Target: FGGY family carbohydrate kinase from Burkholderiaceae, possibly a single domain.

Target sequence: MFLGIDLGTTELKALLLADNGHVVGTARYPLEISRPRHRWSEQDPEDWWRATRIALATLRKNYPDAFARI

Starting antibody Fv, numbered sequentially along each chain: VH: EVHLVESGGGLVQPGRSLRLSCAASGFTFSDNAMHWVRQAPGKGLEWVSDINHDGSNIGYADSVKGRFTVSRDNAKNSLYLQMNSLRGEDTAIYYCAKDLGLNAADDDDIIAVWGQGTTVTVSS VL: DIQMTQSPILLSASVGDRVTITCRASQSIDSYVNWYQQRTNGSPRLLIYADRFRASGVPSRFSGSGSGTDFTLTINSLQPDDEADYYCQQVDADKPVTFGAGTRLEIK

Structure prediction before any mutation:
């Protein structure tokens, strides 16, 4: 059982993958893009750490047996 | 439009049982986790129970564990709460609620759409 | 279980004011906090989910923030229709969902 994490610009997506490559479950959590008054974008590293913990907690709640075999 | 209608509330004596029903429409019921939340008169909200899309993952608040049983019938688009050994502290409005469902079938514990509630009064 | 301490219990403010309602968790939250509004004689309504995202149809004057143990709901430019009770709700994958005791917001 494997865990995949896809960190995008607008969301983090976590996947549980079986050894045969099938997706057992997914969880996603929106990411906030900070835009100061200047025209640039940035992401707070604490936001993606938090998004990761939330996505993992969602997978653990909904797929507890699969999550335990990571 | 999502529509949730609770029924089955009423006045009952302590120690008795009551079964609440919730009829759901306007969404694919079998793809969504559901919740029961209650509110005692003049008090705040208390989460009671949740159930994922197929009933394979169920949670209860400690105050009701062992006495209440949540179930669903996806063929009838219905959610149920069987309440046994009722006590005065169970007196409340009981809300049926739909999880937001950021991932269909998942239980996110984000309680997005609420019914109007059904009142349960436990009194001698 | 995680205790959520909401403050203030009662808040009185005027139209146009900026108000802040806080929730403090008894221990760090693994998942997130959601915020609900309940008008008199109404059902609860989801306002903010996952700490800071507005639910569909919620005006932009509502915002959420916080992390760890401290979470806030802010209402900018208070409107008459904002008179209601407000509840925070914690989510932790390993523990039962709990709500704060509520904050009553009254409009002068």
């Amino acid at each position: 059982m494997f865990l995949g994490i896809d960190l995008g610009t607008t969301e983090l997506k976590a996947l549980l993958l079986a050894d045969n490559g099938h997706v057992v479950g997914t969880a996603r959590y929106p990411l906030e893009i900070s835009r100061p008054r200047h025209r640039w974008s940035e992401q707070d590293p604490e936001d993606w750490w938090r998004a990761t913990r939330i996505a993992l907690a969602t997978l653990r709640k909904n797929y507890p047996d699969a999550f335990a075999r990571i | 439009e999502v529509h949730l209608v609770e029924s089955g509330g009423g006045l009952v004596q302590p120690g008795r049982s009551l079964r609440l029903s919730c009829a759901a429409s306007g969404f694919t019921f079998s793809d969504n986790a559901m919740h029961w939340v209650r509110q005692a008169p003049g008090k705040g909200l208390e989460w009671v129970s949740d159930i994922n899309h197929d009933g394979s993952n169920i949670g209860y608040a400690d105050s009701v564990k062992g006495r209440f049983t949540v179930s669903r019938d996806n063929a009838k688009n219905s959610l149920y709460l069987q309440m046994n050994s009722l006590r005065g502290e169970d007196t409340a409005i009981y809300y049926c609620a739909k999880d937001l469902g950021l991932n269909a079938a998942d239980d996110d514990d984000i309680i997005a759409v609420w019914g109007q509630g059904t009142t349960v009064t436990v009194s001698s | 279980d995680i205790q959520m301490t909401q403050s203030p219990i009662l808040l009185s403010a005027s139209v146009g004011d900026r108000v802040t309602i806080t929730c403090r968790a008894s221990q760090s939250i693994d998942s997130y906090v959601n915020w609900y509004q309940q008008r008199t004689n109404g059902s609860p309504r989801l306002l903010i989910y996952a700490d800071r995202f507005r639910a569909s149809g919620v005006p932009s004057r509502f915002s959420g923030s916080g992390s760890g143990t401290d979470f806030t709901l802010t209402i900018n430019s208070l409107q008459p229709d904002d008179e209601a009770d407000y509840y925070c709700q914690q989510v932790d994958a390993d523990k039962p969902v709990t709500f704060g005791a509520g904050t009553r917001l009254e409009i002068k």

All structures and binding outcomes here are computed predictions, not measurements.

## Variant 1

Q: The starting design has no reliable pose, and so no defined contacts. Will heavy-chain Asp50 to Phe, Asp107 to Val and Asp109 to His, with light-chain Ser31 to Gly, let it engage the target more strongly?

A: Yes, more strongly, by prediction, and this becomes the current lead. The heavy-chain Val107 backbone hydrogen-bonds to target Asn62, and heavy-chain His109 rests against target Lys61. The other two contribute little direct contact. Shedding negative charge may help the heavy-chain loops settle, but no substitution is tested alone.

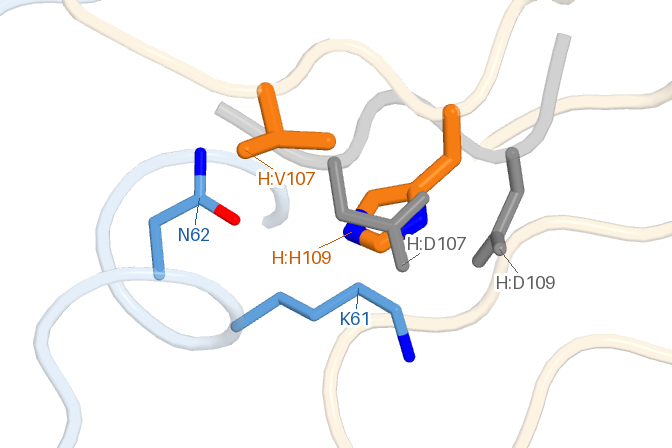
Heavy-chain Asp107 to Val and Asp109 to His near target Lys61 and Asn62, with old side chains gray, new ones orange and target residues blue. The close-ups each come from a single predicted structure, whose polar contacts are dashed; the discussion ignores those that don't recur across predictions.

## Variant 2

Q: Light-chain Ala50 contacts target Tyr29, Asp51 pairs with target Arg50, Ala93 packs against target Ala57, and Pro96 grazes target Lys61. Do Ala50 to Met, Asp51 to Gly, Ala93 to Val and Pro96 to Ser strengthen or weaken the complex?

A: They are predicted to weaken it greatly, leaving no reliable pose. Losing a salt bridge and crowding two small sites are plausible causes.

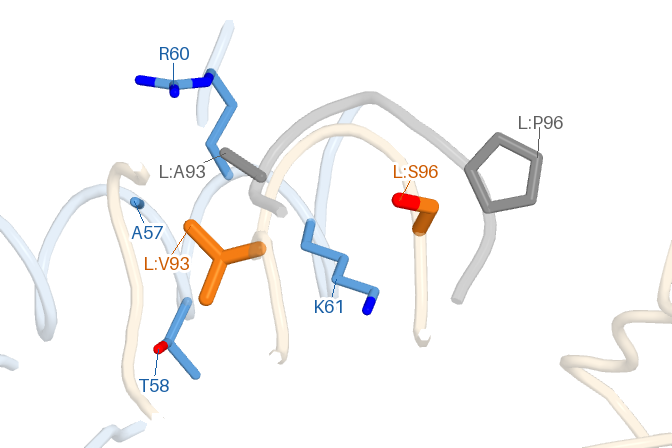
Light-chain Ala93 to Val and Pro96 to Ser near target Ala57, Arg60 and Lys61.

## Variant 3

Q: Light-chain Phe53 lies against target Tyr29, Pro30 and Glu32, and light-chain Ala93 against target Ala57. With Phe53 to Tyr and Ala93 to Ile, is binding better, worse or the same?

A: Far worse in the model, with no convincing placement. Light-chain 93 has grown in both unsuccessful variants, suggesting limited room, though the added hydroxyl could also matter.

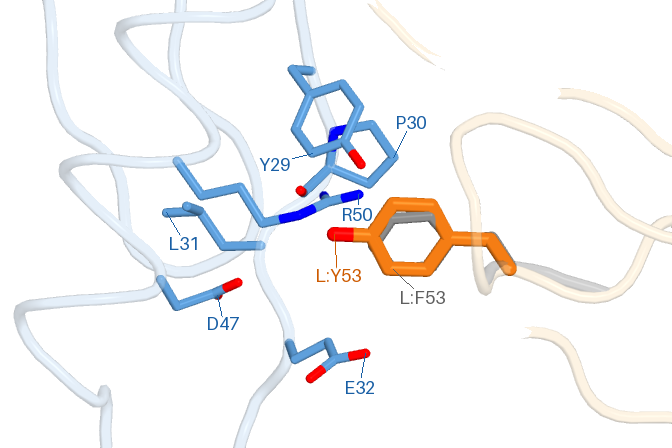
Light-chain Phe53 to Tyr, overlaid on the earlier pose, near target Tyr29, Pro30 and Glu32.

## Variant 4

Q: Heavy-chain Asn103, in CDR-H3, only brushes target Thr26 and Arg28. Should I expect Asn103 to Ser to boost binding?

A: Yes, a boost is predicted, and the current lead now carries it. The serine hydrogen-bonds to target Thr26 and the Arg28 backbone, and packs against Ala27. Its shorter side chain probably lets the loop approach this target strand.

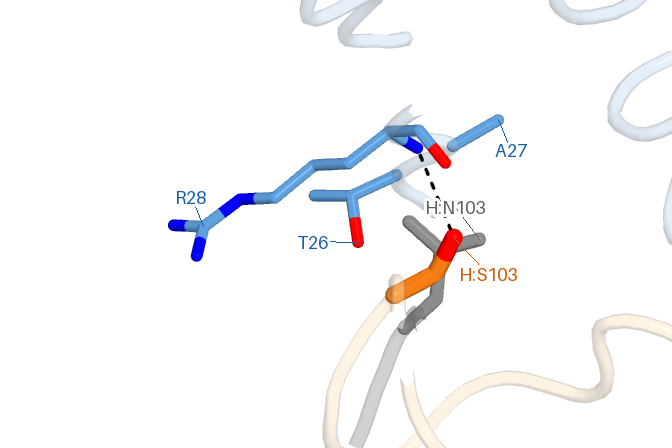
Heavy-chain Asn103 to Ser beside target Thr26, Ala27 and Arg28.

## Variant 5

Q: Heavy-chain His109 contacts target Lys61 and Asn62, while heavy-chain Ile110 grazes target Tyr29. With His109 to Asp and Ile110 to Tyr, would the binder lose grip?

A: No, its predicted grip tightens, and both substitutions are kept. The pose shifts. Heavy-chain Tyr110 hydrogen-bonds to target Glu11 and packs against Arg28 and Pro30, while the heavy-chain Asp109 backbone bonds to target Arg28. Heavy-chain Phe50 and Asn52 reach target Lys61 and Asn62, respectively. A ring tipped with a hydroxyl seems suited to this partly polar patch, though the pair shares the credit.

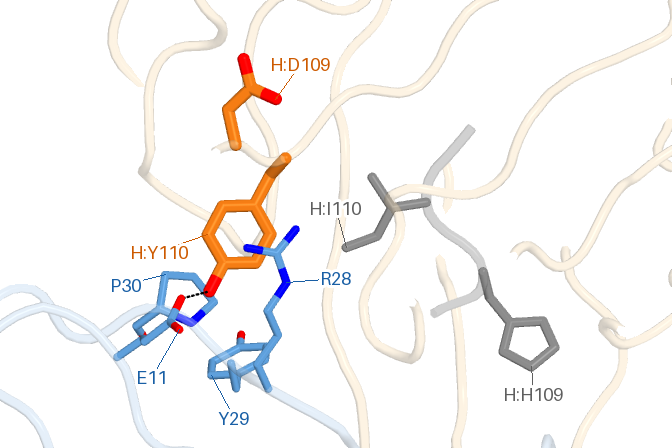
Heavy-chain Ile110 to Tyr and His109 to Asp near target Glu11, Arg28 and Pro30, with the old binder overlaid on the new pose.

## Variant 6

Q: Heavy-chain Asp108 makes only glancing contact with target Arg28. Any binding penalty from Asp108 to Glu?

A: None predicted, and no bonus either, so the current lead stands. Glutamate also just skims the arginine, suggesting that this position is peripheral.

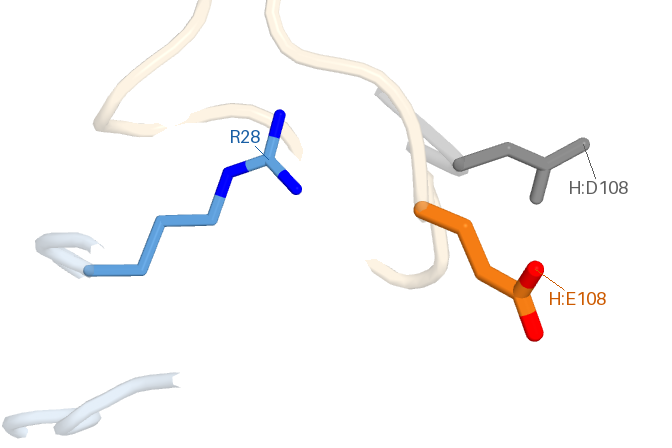
Heavy-chain Asp108 to Glu near target Arg28.

## Variant 7

Q: Heavy-chain Ser56 brushes target Asn62 and Pro64. Light-chain Asp30 pairs with target Arg53, Phe53 covers target Pro30 to Glu32, and Ala93 grazes the target helix around Ala57. Will heavy-chain Ser56 to Thr, with light-chain Asp30 to Arg, Phe53 to Tyr and Ala93 to Ile, strengthen engagement?

A: No, predicted engagement is much weaker, and no dependable pose remains. The new arginine would face a like charge, and the pair from variant 3 may again be harmful.

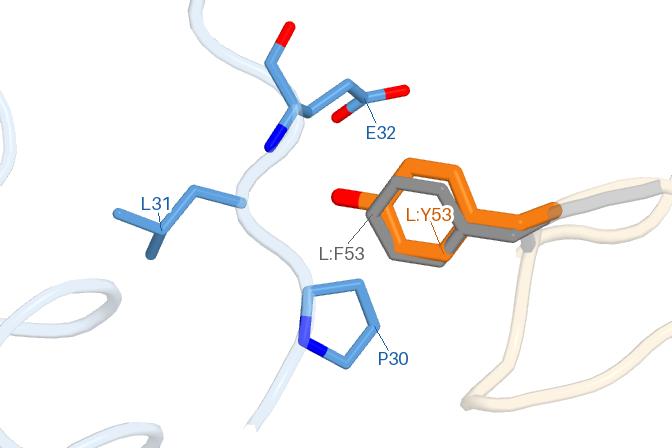
Light-chain Phe53 to Tyr, overlaid on the earlier pose, beside target Pro30, Leu31 and Glu32.

## Variant 8

Q: Heavy-chain Asn57 hydrogen-bonds to the target Lys61 backbone, heavy-chain Ala104 skims target Thr26, and the light-chain Gly31 backbone bonds to target Arg50. Does changing all three to Ser strengthen or weaken the complex?

A: Neither, by prediction, and none is adopted. Both hydrogen bonds survive, which may explain the tie, and heavy-chain Ser57 adds packing against target Pro64.

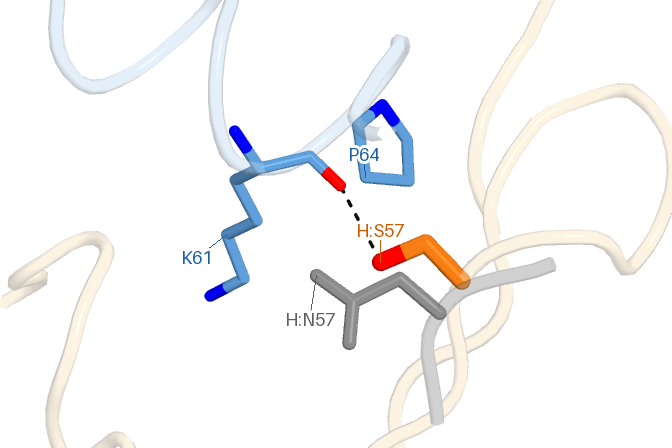
Heavy-chain Asn57 to Ser near target Lys61 and Pro64.

## Variant 9

Q: Heavy-chain Ser103 now contacts target Asn62 and Tyr63, Val107 packs against target Arg28, and Tyr110 spans target Glu11, Arg28 and Pro30. Light-chain Gly31 bonds to target Arg50. Is binding better, worse or the same with heavy-chain Ser103 to Asn, Val107 to Asp and Tyr110 to Gly, plus light-chain Gly31 to Ser?

A: Far worse, as modelled. The tyrosine's contacts vanish, heavy-chain Asn103 makes only light contact, and heavy-chain Asp107 sits near the like charge of target Glu11. Together these probably loosen CDR-H3, which loses backbone bonds to target Arg28.

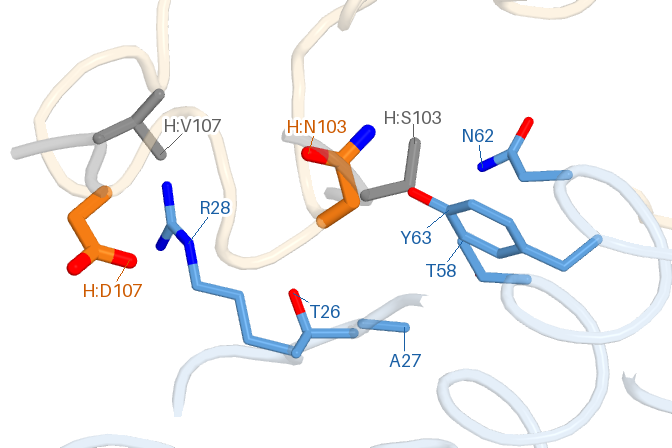
Heavy-chain Ser103 to Asn and Val107 to Asp near target Thr26, Arg28, Asn62 and Tyr63.

## Variant 10

Q: In the heavy chain, Gly101 and Asp109 make backbone bonds to target Arg28, Ser103 contacts target Asn62 and Tyr63, and Ser56 grazes target Asn62 and Pro64. Should I expect a boost from Ser56 to Asn, Gly101 to Tyr, Ser103 to Val and Asp109 to Tyr?

A: No, expect a steep decline. The pose shifts, and heavy-chain Tyr101 and Tyr109 pack against target Arg28 and Lys61, respectively. The hydrogen bonds from heavy-chain 101, 103 and 109 disappear, and bulk seems a poor replacement for them.

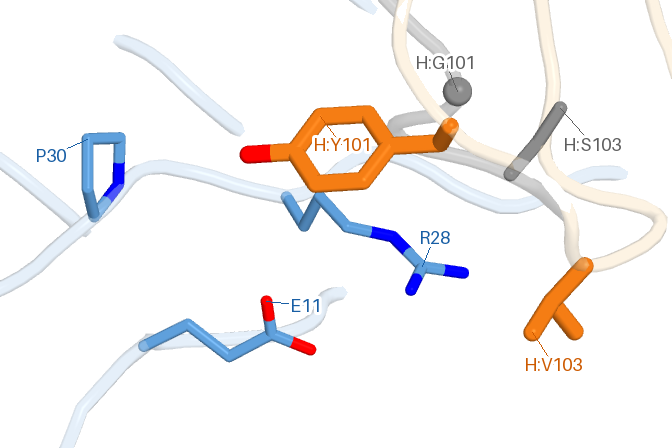
Heavy-chain Ser103 to Val and Gly101 to Tyr near target Glu11, Arg28 and Pro30, with the old binder overlaid on the new pose.

## Variant 11

Q: Heavy-chain Asn57 bonds to the target Lys61 backbone. With Asn57 to Ser alone, would the binder lose grip?

A: Yes, its predicted grip loosens. Serine keeps the bond and packs against target Pro64, so local contacts do not explain the drop. Elsewhere, some contacts form, while light-chain Asp30 loses target Arg53 and heavy-chain Asp109 loses target Arg28. The companion substitutions in variant 8 may have masked this cost.

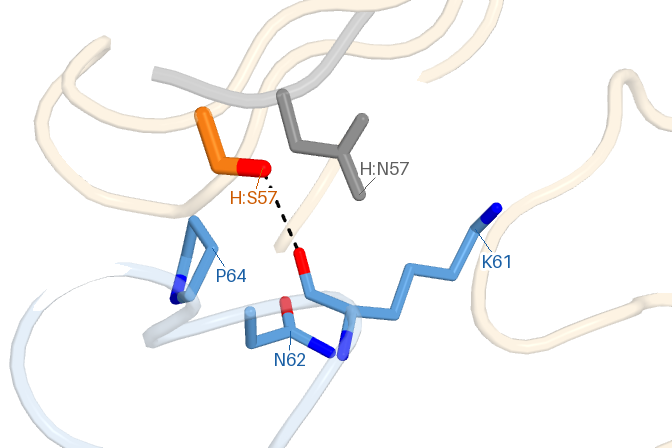
Heavy-chain Asn57 to Ser beside target Lys61, Asn62 and Pro64.

## Variant 12

Q: Heavy-chain Ser56 skims target Asn62 and Pro64, heavy-chain Val107 rests on target Arg28, and light-chain Gly31 bonds to target Arg50. Any penalty from Ser56 to Phe, Val107 to Tyr and Gly31 to Ser?

A: Yes, a large predicted penalty, with no settled pose. Light-chain Ser31 is tolerated in variant 8, so the two bulky rings are likelier causes.

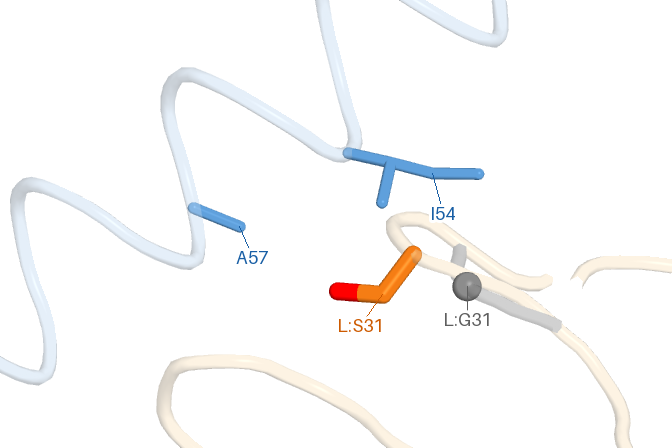
Light-chain Gly31 to Ser near target Ile54 and Ala57.

## Variant 13

Q: Heavy-chain Phe50 packs against target Lys61, and heavy-chain Tyr110 holds target Glu11, Arg28 and Pro30. Will Phe50 to Lys and Tyr110 to Val let the binder engage more strongly?

A: No, far less strongly in the model, which cannot place it reliably. Lysine would face another lysine, and valine lacks tyrosine's reach and hydroxyl. Either could be responsible.

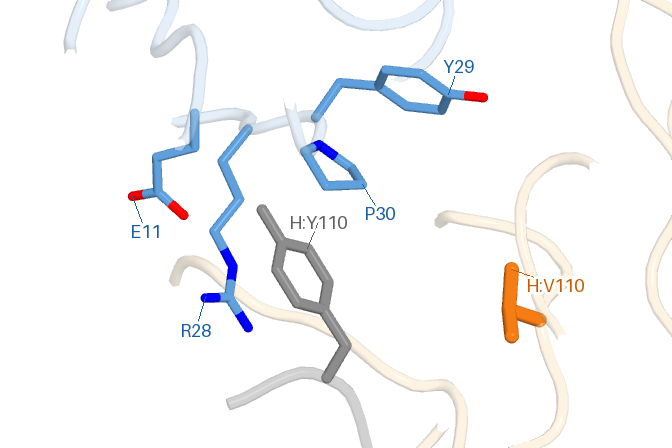
Heavy-chain Tyr110 to Val, overlaid on the earlier pose, near target Glu11, Arg28 and Pro30.

## Variant 14

Q: Heavy-chain Phe50 meets target Lys61. Light-chain Arg52 pairs with target Glu32, despite nearby target Arg50, and light-chain Asp94 pairs with target Arg60. Do Phe50 to Ala, Arg52 to Pro and Asp94 to Leu strengthen or weaken the complex?

A: They weaken the predicted complex sharply, and its pose becomes uncertain. Two salt bridges lose their partners, and proline may distort CDR-L2.

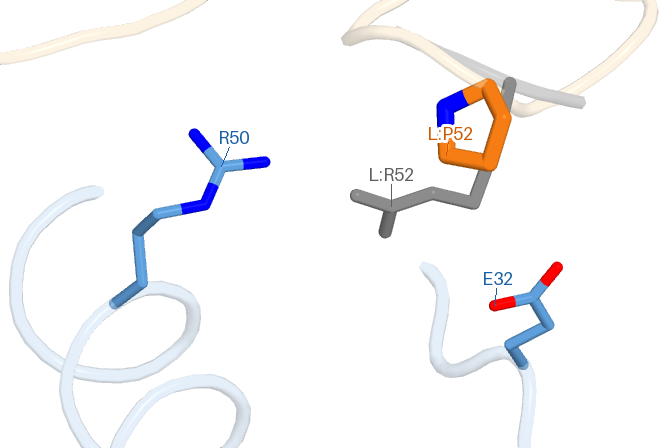
Light-chain Arg52 to Pro, overlaid on the earlier pose, near target Glu32 and Arg50.

## Variant 15

Q: In the heavy chain, Phe50 contacts target Lys61, Ser103 target Asn62 and Tyr63, Ala105 (faintly) target Thr26, and Tyr110 target Glu11, Arg28 and Pro30. Are Phe50 to Asp, Ser103 to Gly, Ala105 to Leu and Tyr110 to Gly better, worse or the same for binding?

A: Far worse by prediction, with no trustworthy pose. The glycines remove contacting side chains and probably make CDR-H3 floppier, obscuring any effect of the aspartate.

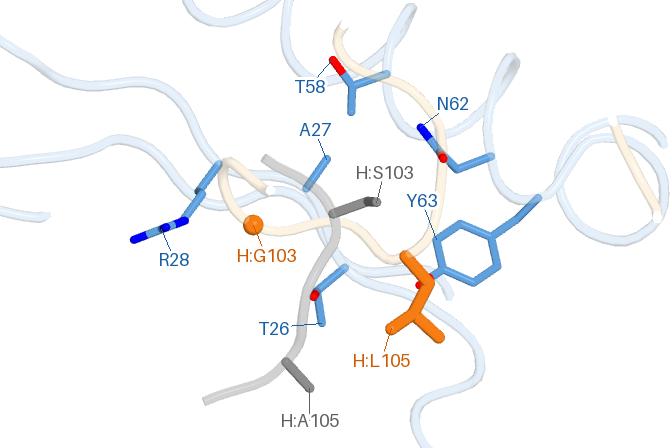
Heavy-chain Ser103 to Gly and Ala105 to Leu, overlaid on the earlier pose, near target Thr26, Asn62 and Tyr63.

## Variant 16

Q: Heavy-chain Phe50 lies against target Lys61, light-chain Ile29 has no lasting target contact, and light-chain Gly31 bonds to target Arg50. Should I expect a boost from Phe50 to Asp, Ile29 to Asp and Gly31 to Ser?

A: Yes, a boost is predicted, and all three enter the current lead. Heavy-chain Asp50 forms a salt bridge with target Lys61, the light-chain Asp29 backbone bonds to target Arg53, and light-chain Ser31 retains the bond to target Arg50. Acids plausibly suit this basic helix. Heavy-chain Asp50 is also in the starting design and variant 15, so any benefit probably depends on the surrounding loops.

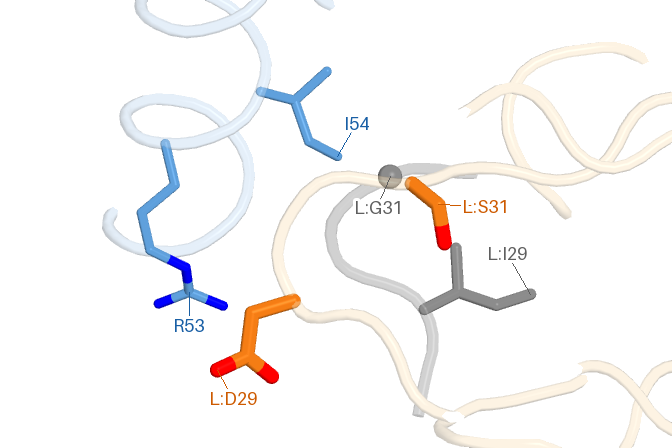
Light-chain Gly31 to Ser and Ile29 to Asp near target Arg53 and Ile54.

## Variant 17

Q: Heavy-chain Leu100 grazes target Arg28, heavy-chain Tyr110 holds target Glu11, Arg28 and Pro30, and light-chain Asp94 pairs with target Arg60. Would Leu100 to Ile, Tyr110 to His and Asp94 to Ala cost the binder grip?

A: Yes, its modelled grip loosens. None of the new residues keeps a stable target contact. Losing the tyrosine's contacts and the salt bridge probably matters most.

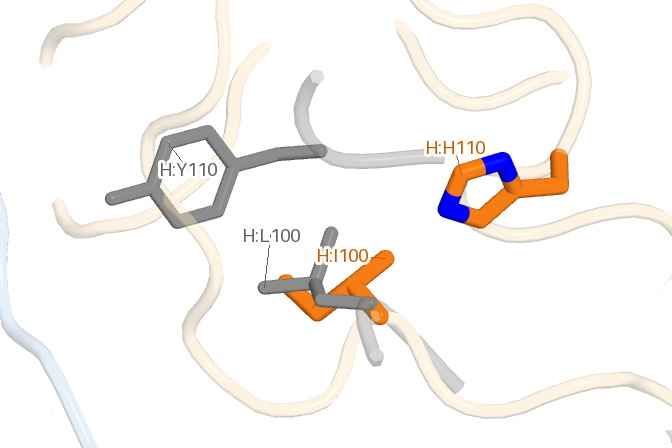
Heavy-chain Tyr110 to His and Leu100 to Ile, with the old binder overlaid on the new pose and no target residue close enough to draw.

## Variant 18

Q: Heavy-chain Asn52 hydrogen-bonds to the target Asn62 backbone. Any binding penalty from Asn52 to Asp?

A: Yes, a large one is predicted. Aspartate only brushes target Lys61 and Asn62, and heavy-chain His53 and Asn57 also lose their bonds to the target backbone. The asparagine probably donates a hydrogen bond to a carbonyl, which a carboxylate cannot do.

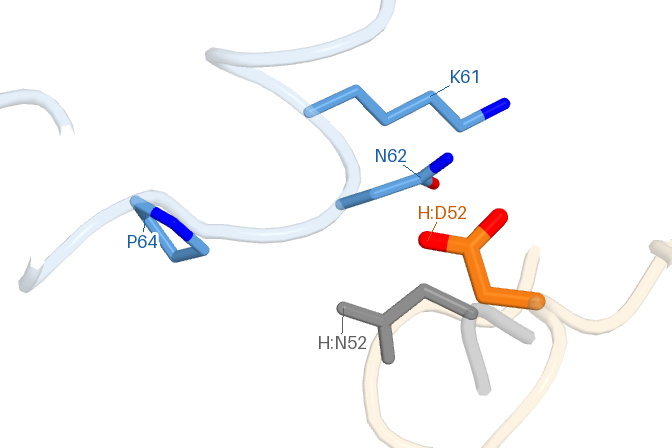
Heavy-chain Asn52 to Asp near target Lys61, Asn62 and Pro64.

## What the target wants

Variant 16 is the best design, with a confidently modelled interface and far better predicted binding than the start.

Its sequence: VH: EVHLVESGGGLVQPGRSLRLSCAASGFTFSDNAMHWVRQAPGKGLEWVSDINHDGSNIGYADSVKGRFTVSRDNAKNSLYLQMNSLRGEDTAIYYCAKDLGLSAADVDDYIAVWGQGTTVTVSS VL: DIQMTQSPILLSASVGDRVTITCRASQSDDSYVNWYQQRTNGSPRLLIYADRFRASGVPSRFSGSGSGTDFTLTINSLQPDDEADYYCQQVDADKPVTFGAGTRLEIK

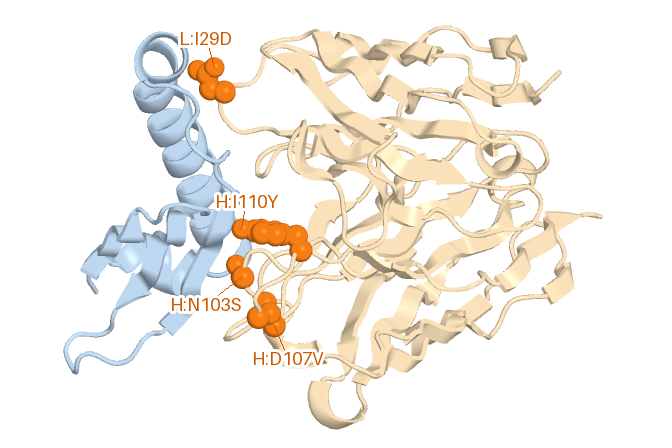
The final complex, with the target pale blue, the binder pale orange and side chains that differ from the start as orange spheres.

The predictions favor acids facing the target's basic helix: light-chain Asp51, Asp30 and Asp94 meet target Arg50, Arg53 and Arg60, respectively, and heavy-chain Asp50 meets target Lys61. The target backbone at Lys61 and Asn62 instead suits neutral hydrogen bonders, namely heavy-chain Asn52, His53 and Asn57.

Along the target strand around Arg28, they favor backbone hydrogen bonds from CDR-H3, a small polar serine at heavy-chain 103, and heavy-chain Tyr110 reaching target Glu11 and Pro30. Light-chain Tyr32, Tyr49, Ala50 and Phe53 supply packing around target Tyr29 and Pro30, and light-chain Arg52 pairs with target Glu32.

They disfavor aspartate at heavy-chain 52 and serine at heavy-chain 57, each tested alone. Less certainly, because the substitutions come in groups, they argue against replacing heavy-chain Tyr110, enlarging light-chain Ala93, adding bulky rings to CDR-H3 at 101, 107 or 109, and breaking or reversing the salt bridges.